The target was the HicB-like antitoxin of toxin-antitoxin system domain-containing protein from the Microgenomates group.

Target sequence: MSKTPPRLTDKFQIQKKRVILDTMKTNILKYNVIIKKEDKYFVAYVPTLGISDFGKSLEEAKKNVKAAITVHVEGLIKTKSEVPPPDNEDFYISQAEITINKNPKFAY

Starting nanobody, numbered sequentially along the chain: QVQLQESGGGLVQPGGSLRLSCAASGTGFSLKVIGWYRQAPGKERELVASISGLLRIRYAESVEGRFTISRDNVKNTLYLQMNSLKPEDTAMYYCRDLVGTSWGQGTQVTVSS

Folding the sequences together gives this model.
Amino acid sequence: MSKTPPRLTDKFQIQKKRVILDTMKTNILKYNVIIKKEDKYFVAYVPTLGISDFGKSLEEAKKNVKAAITVHVEGLIKTKSEVPPPDNEDFYISQAEITINKNPKFAY
Amino acid sequence: QVQLQESGGGLVQPGGSLRLSCAASGTGFSLKVIGWYRQAPGKERELVASISGLLRIRYAESVEGRFTISRDNVKNTLYLQMNSLKPEDTAMYYCRDLVGTSWGQGTQVTVSS
């Protein structure tokens, strides 16, 4: 389906919005987060940055570690330090189930 | 990669105080959730307290109000101030990166008259 061209007023609003975007630089950085449950809490870990945080729920742990990432990366930028590159490559986690005929001794 | 070494345990009377130290070497100490665990004879290991890089803190209910966790990112050291100690606090105490899988030798705390 084709869209009708915007009216003059619409073009002014679109142009004004684009000028604002052109003068502001926004960087979106993605870092992989691994979360495990430990007792009643969720611990979130960011391997690339060596950052961790925790929360009482999966969502809280994600929020808290995102805040920790943000504070750390902003601190690096302010001090003109190098920032570890974001995780742009595909990342996969799975489990492998095995069956064994003997009782193992686990290292705790 | 952070390596941790516990110290500061000992024998103390009920009601007494101890301060445990956890010296970190390696990199990234200030960014990690690090905590204290304890294991009494015949019991499972339990988390006593943890602290994040943004100073988010949690305590087990059994120690809240009596124990204080803190970190010194200049000295790369984690502390556990234990006040109003009780015989039930007797255990081997471990500091640990909560993401890690290994345990140190720990430091023994014994509370008895």

All structures and binding effects here were inferred by computation, and none was measured.

V99I, in the nanobody's CDR3, left predicted affinity about the same. Val99 had rested against the target's Tyr45, and the slightly larger isoleucine reached Val43 as well. The extra contact brought no clear benefit, so the starting design remained the baseline.

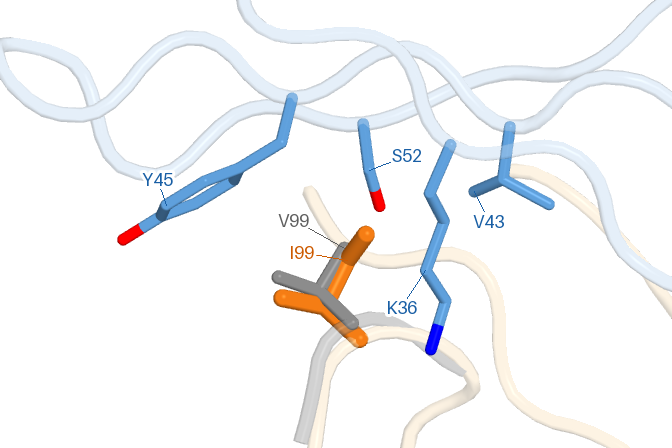
V99I near target Val43 and Tyr45, with the old side chain gray, the new one orange and target residues blue. Throughout, dashed lines are the polar contacts of just the one model drawn; the description keeps to bonds found in a majority of the models.

L31A, in CDR1, was predicted to destabilize the complex severely. Leu31 had packed against the target's Ile51 and His72 while making a backbone-to-backbone hydrogen bond with target Ser52. The mutant could not be placed reliably. Alanine can make the same backbone bond, so the missing hydrophobic bulk was the likelier cause.

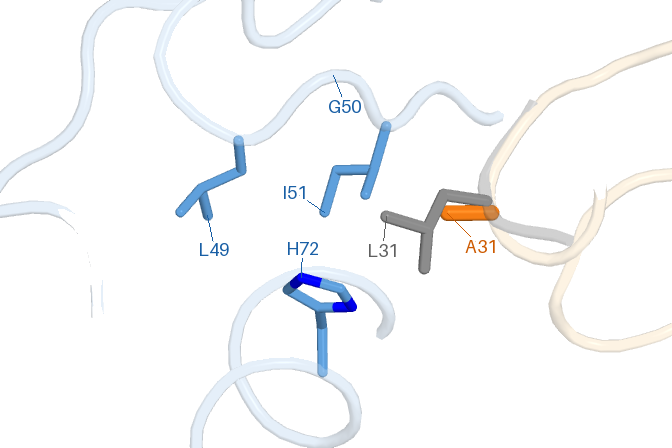
L31A beside target Gly50, Ile51 and His72.

With I57F/V99R, predicted affinity fell sharply, and no dependable binding arrangement emerged. Ile57 in CDR2 had only grazed the target's Phe54, while Val99 had lain against target Tyr45. A charged arginine may have suited that hydrophobic contact poorly, but the phenylalanine could also have been responsible.

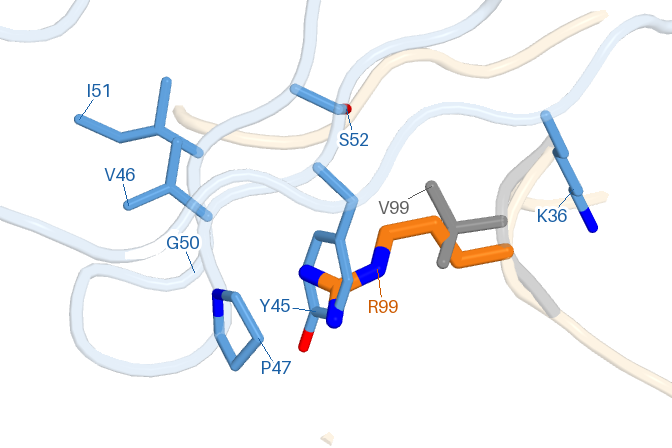
V99R laid onto the baseline's pose, near target Lys36, Tyr45 and Ser52.

The CDR3 mutant L98I/G100Y was a poorer predicted binder. Leu98 had covered the target's Val43 and hydrogen-bonded through its backbone to target Lys36, which Gly100 just brushed. The mutant's position on the target was uncertain. Either branching near the backbone at 98 or the loss of a flexible glycine might have disturbed the loop.

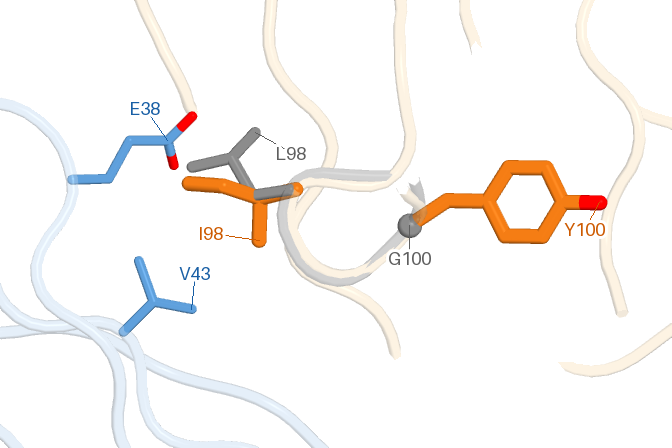
L98I/G100Y with target Glu38 and Val43.

L31S/R58F lowered predicted affinity. Ser31 kept the backbone bond to target Ser52 and the contact with Ile51, but lost His72. In CDR2, Phe58 lay against the target's Tyr41 and Phe54, as arginine had. Elsewhere, the nanobody's Lys32 gained a hydrogen bond to the backbone of target Gly50, and its Tyr37 packed against target Glu38. Losing the leucine was a plausible cause, given L31A, though the swaps were not separated.

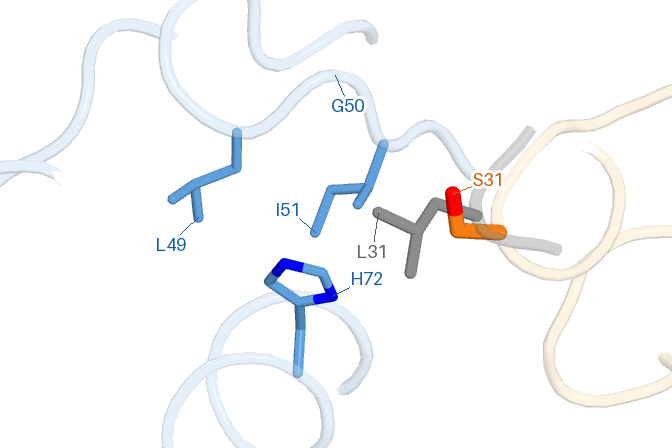
L31S near target Gly50, Ile51 and His72.

L98A was predicted to stabilize the complex and became the baseline. Alanine kept the backbone bond to target Lys36 but gave up the packing on Val43. The new Lys32 and Tyr37 contacts seen in the previous mutant appeared again, and the nanobody's Arg58 formed a salt bridge with target Glu38. Perhaps the smaller side chain let the neighboring residues settle closer to the target.

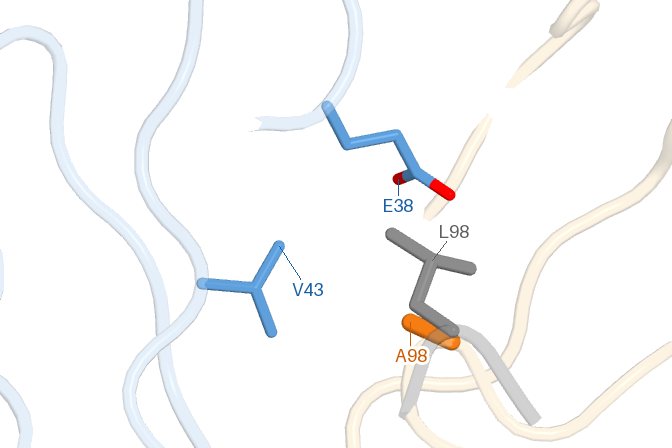
L98A beside target Glu38 and Val43.

L54R, in CDR2, made a far poorer predicted binder. Leu54 had sat on Ala67, Ala68 and Val71, a nonpolar face of a target helix, and with arginine there was no convincing model of the complex. Those small hydrophobic side chains offer nothing to offset a charge, which probably explained the drop.

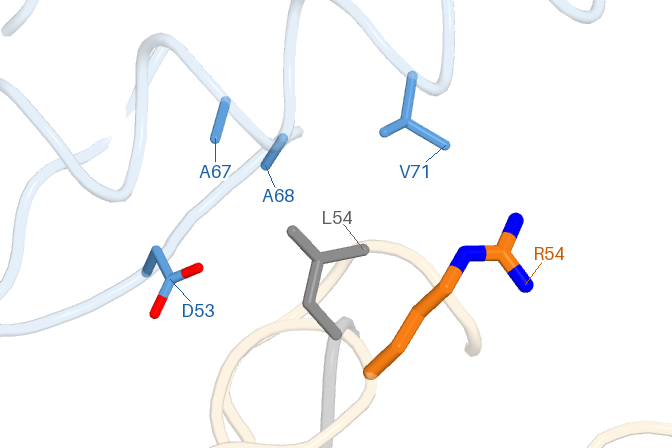
L54R laid onto the baseline's pose, near target Ala67, Ala68 and Val71.

Predicted affinity fell steeply with L31T/S52I, and the binding mode was left unresolved. Threonine replaced the leucine that had packed against target Ile51 and His72. In CDR2, the nanobody's Ser52 had hydrogen-bonded to target Asp53 and touched both it and Phe54. Isoleucine has no hydroxyl for that bond and needs more room, so either swap could have done the damage.

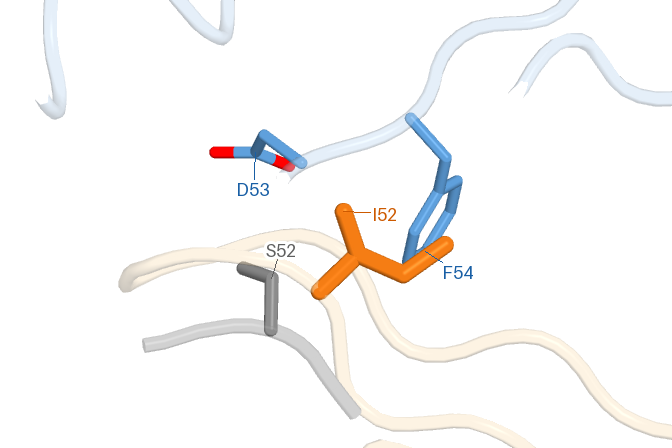
The nanobody swap S52I laid onto the baseline's pose, beside target Asp53 and Phe54.

I51P/A98I was predicted to destabilize the complex greatly, with no reliable placement on the target. The nanobody's Ile51, in CDR2, had made only glancing contact with target Phe54, but proline lacks a backbone NH and could have distorted the local fold. Isoleucine also restored bulk at 98, where alanine had held the backbone bond to target Lys36. Their separate effects were unknown.

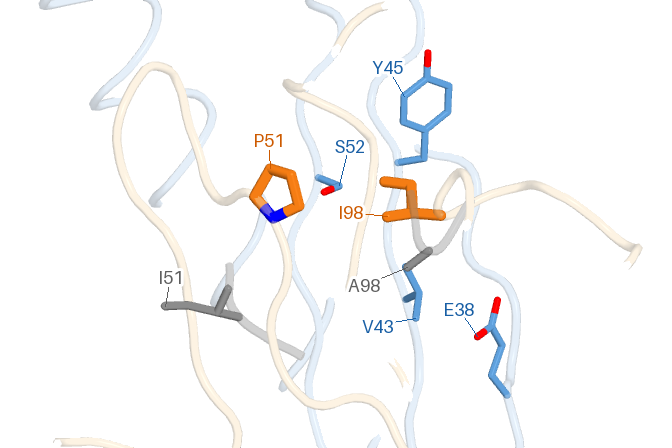
I51P/A98I with target Glu38, Val43, Tyr45 and Ser52.

V33W, in CDR1, caused a large fall in predicted affinity. Val33 had fitted against the target strand carrying Ser52, Asp53 and Phe54, with a backbone hydrogen bond to Ser52. The mutant yielded no trustworthy complex, possibly because tryptophan was too large to let the backbones approach.

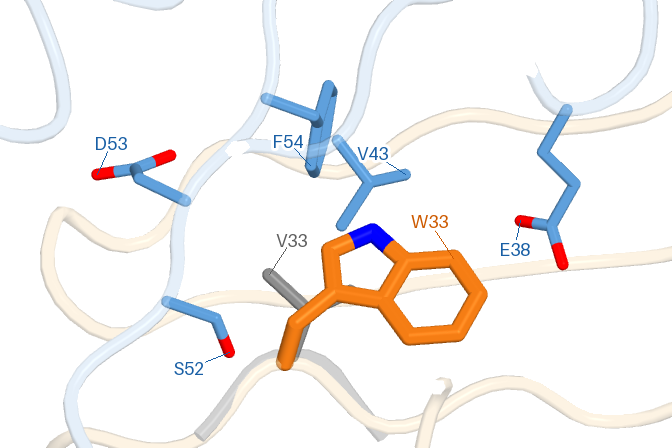
V33W laid onto the baseline's pose, near target Ser52, Asp53 and Phe54.

R58K was about as good a predicted binder as the baseline, which stayed in place. Lysine preserved both the salt bridge to target Glu38 and the packing against Tyr41 and Phe54. A long aliphatic stem ending in a positive charge apparently served in either form.

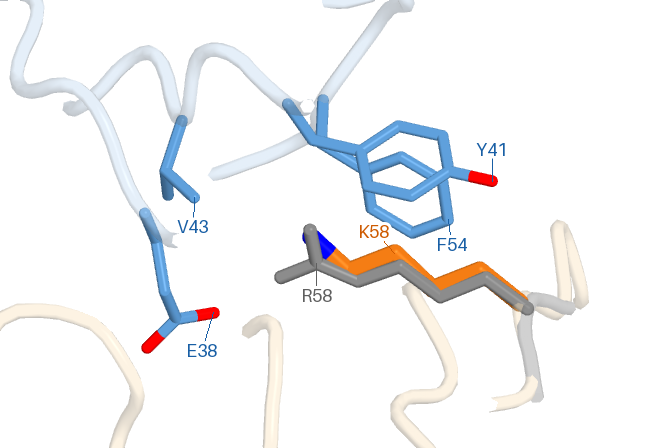
R58K among target Glu38, Tyr41 and Phe54.

The CDR2 mutant R56Y/I57V was predicted to destabilize the complex heavily, and its docking was uncertain. Arg56 had formed a salt bridge with target Asp53, hydrogen-bonded to Asn64 and packed against Phe54 and Asn64. Tyrosine cannot supply that charge. Since Ile57 had hardly met the target, the arginine seemed the greater loss, though it was never swapped alone.

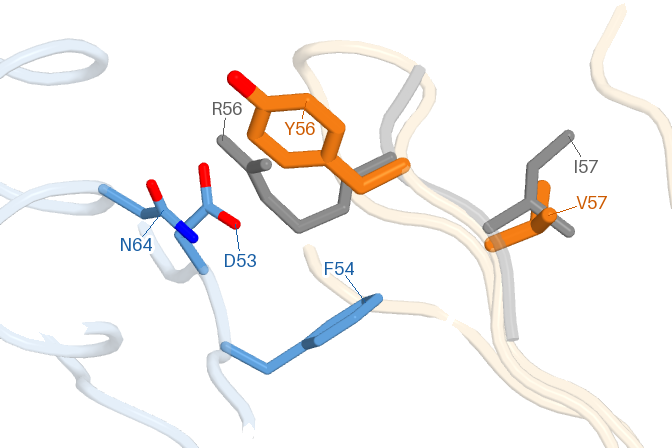
R56Y/I57V near target Asp53, Phe54 and Asn64.

V33S was a much poorer predicted binder, with no well-defined position on the target. Serine could in principle have kept the backbone bond to target Ser52, but it offered little nonpolar surface for Phe54. Together with V33W, this suggested that position 33 needed a hydrophobic side chain of modest size.

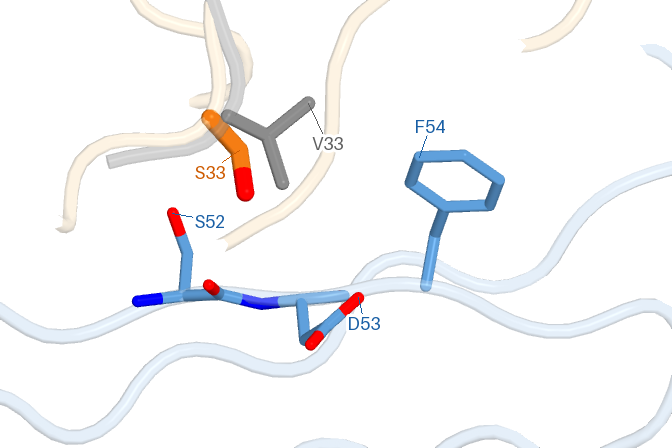
V33S laid onto the baseline's pose, against target Ser52, Asp53 and Phe54.

Predicted affinity rose with S50L, in CDR2, and this mutant became the baseline, carrying L98A with it. Ser50 had scarcely reached target Phe54, whereas leucine packed against both that ring and Tyr41. The nanobody's Val33 also gained contact with target Val43, and its framework Leu47 with Asp39 and Tyr41. Better coverage of the aromatic patch apparently outweighed the loss of Arg58's salt bridge to target Glu38 and Leu54's contact with target Ala67.

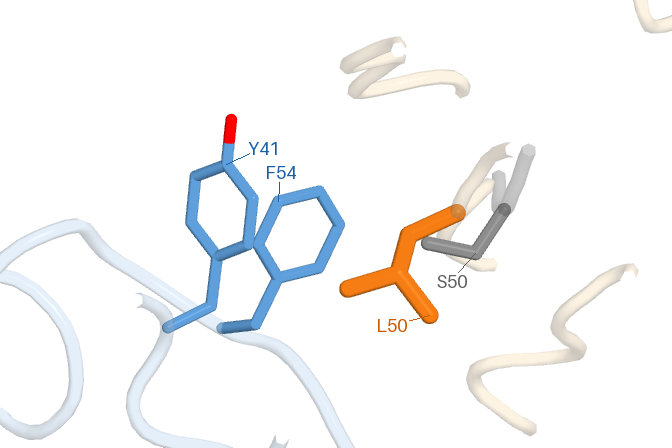
S50L beside target Tyr41 and Phe54.

G53F/V99F was predicted to stabilize the complex further and was kept as the new baseline. Gly53 in CDR2 had made no consistent contact, but phenylalanine reached the target's Ile51 and the helix residues Ala68, Val71 and His72. Val99 had by then been touching target Lys36, Val43 and Tyr45. Phe99 kept those, extended to Ile34 and Ile35, and added a backbone hydrogen bond to Lys36. The nanobody's Leu54 also regained target Ala67. Both rings covered largely hydrophobic surface, so either or both could have produced the gain.

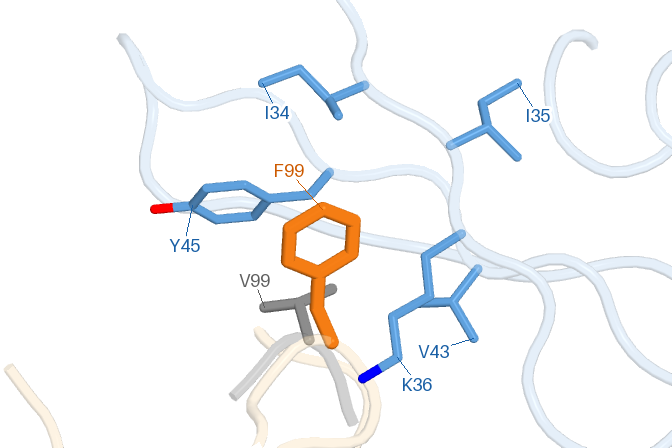
V99F among target Ile34, Ile35, Lys36, Val43 and Tyr45.

R96Y/A98H, in CDR3, lowered predicted affinity sharply. Arg96 had made a salt bridge with target Glu38, despite lying near the like-charged Lys36, while Tyr96 merely skimmed Lys36. His98 kept the backbone bond to Lys36 and the Val43 contact that Ala98 had by then acquired. The nanobody's Tyr37 lost its hydrogen bond and packing with Glu38, and Lys32 lost its bond to target Gly50. Disrupted contacts around Glu38 were a likely cause, but neither swap could be singled out.

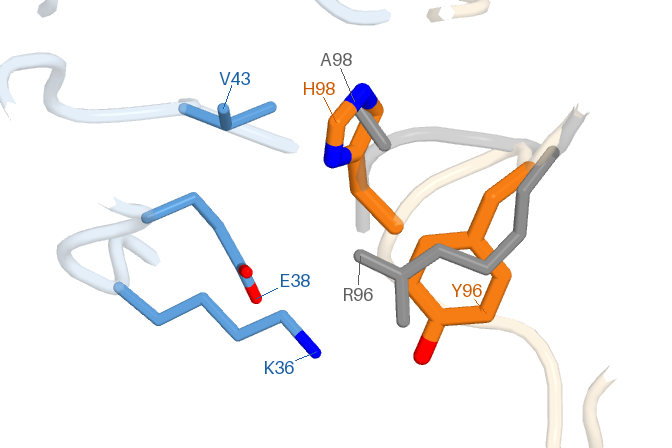
R96Y/A98H near target Lys36, Glu38 and Val43.

The best design overall was S50L/G53F/L98A/V99F, a far better predicted binder than the starting nanobody, with a confidently modelled interface.

Final sequence: QVQLQESGGGLVQPGGSLRLSCAASGTGFSLKVIGWYRQAPGKERELVALISFLLRIRYAESVEGRFTISRDNVKNTLYLQMNSLKPEDTAMYYCRDAFGTSWGQGTQVTVSS

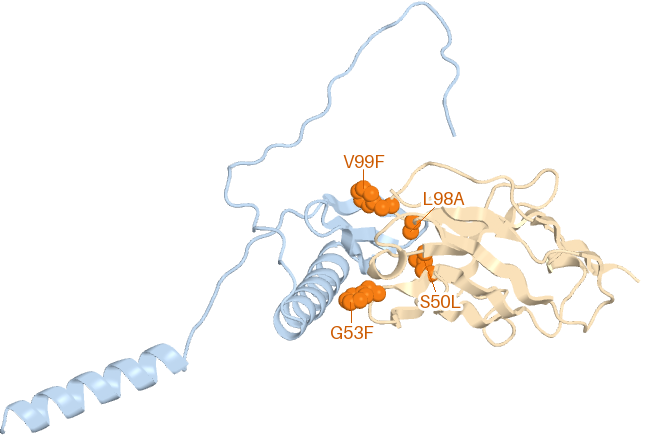
The whole final complex, with the target pale blue, the nanobody pale orange and the side chains that differ from the start as orange spheres.

Against this target, the predictions favored backbone hydrogen bonds to exposed strands, surrounded by well-fitted hydrophobic side chains. The nanobody's residues 31 and 33 bonded to target Ser52, and residues 98 to 100 to target Lys36. Leucine suited position 31, against target Ile51 and His72, and valine suited 33. Leu50 covered the target's Tyr41 and Phe54, and Leu54 its nonpolar helix face. Phenylalanines at 53 and 99, tested only together, extended the packing over that helix and toward target Ile34 and Ile35. At 98, alanine was preferred to leucine.

Positive charge appeared useful where it had an acidic partner, with the nanobody's Arg56 facing target Asp53, and Arg96, alongside Tyr37, facing target Glu38. Both arginines were replaced only in double mutants, so that evidence was less direct. Position 58 accepted arginine or lysine. The predictions argued against shrinking Leu31, making 33 either very bulky or small and polar, and putting arginine at 54 against the hydrophobic helix.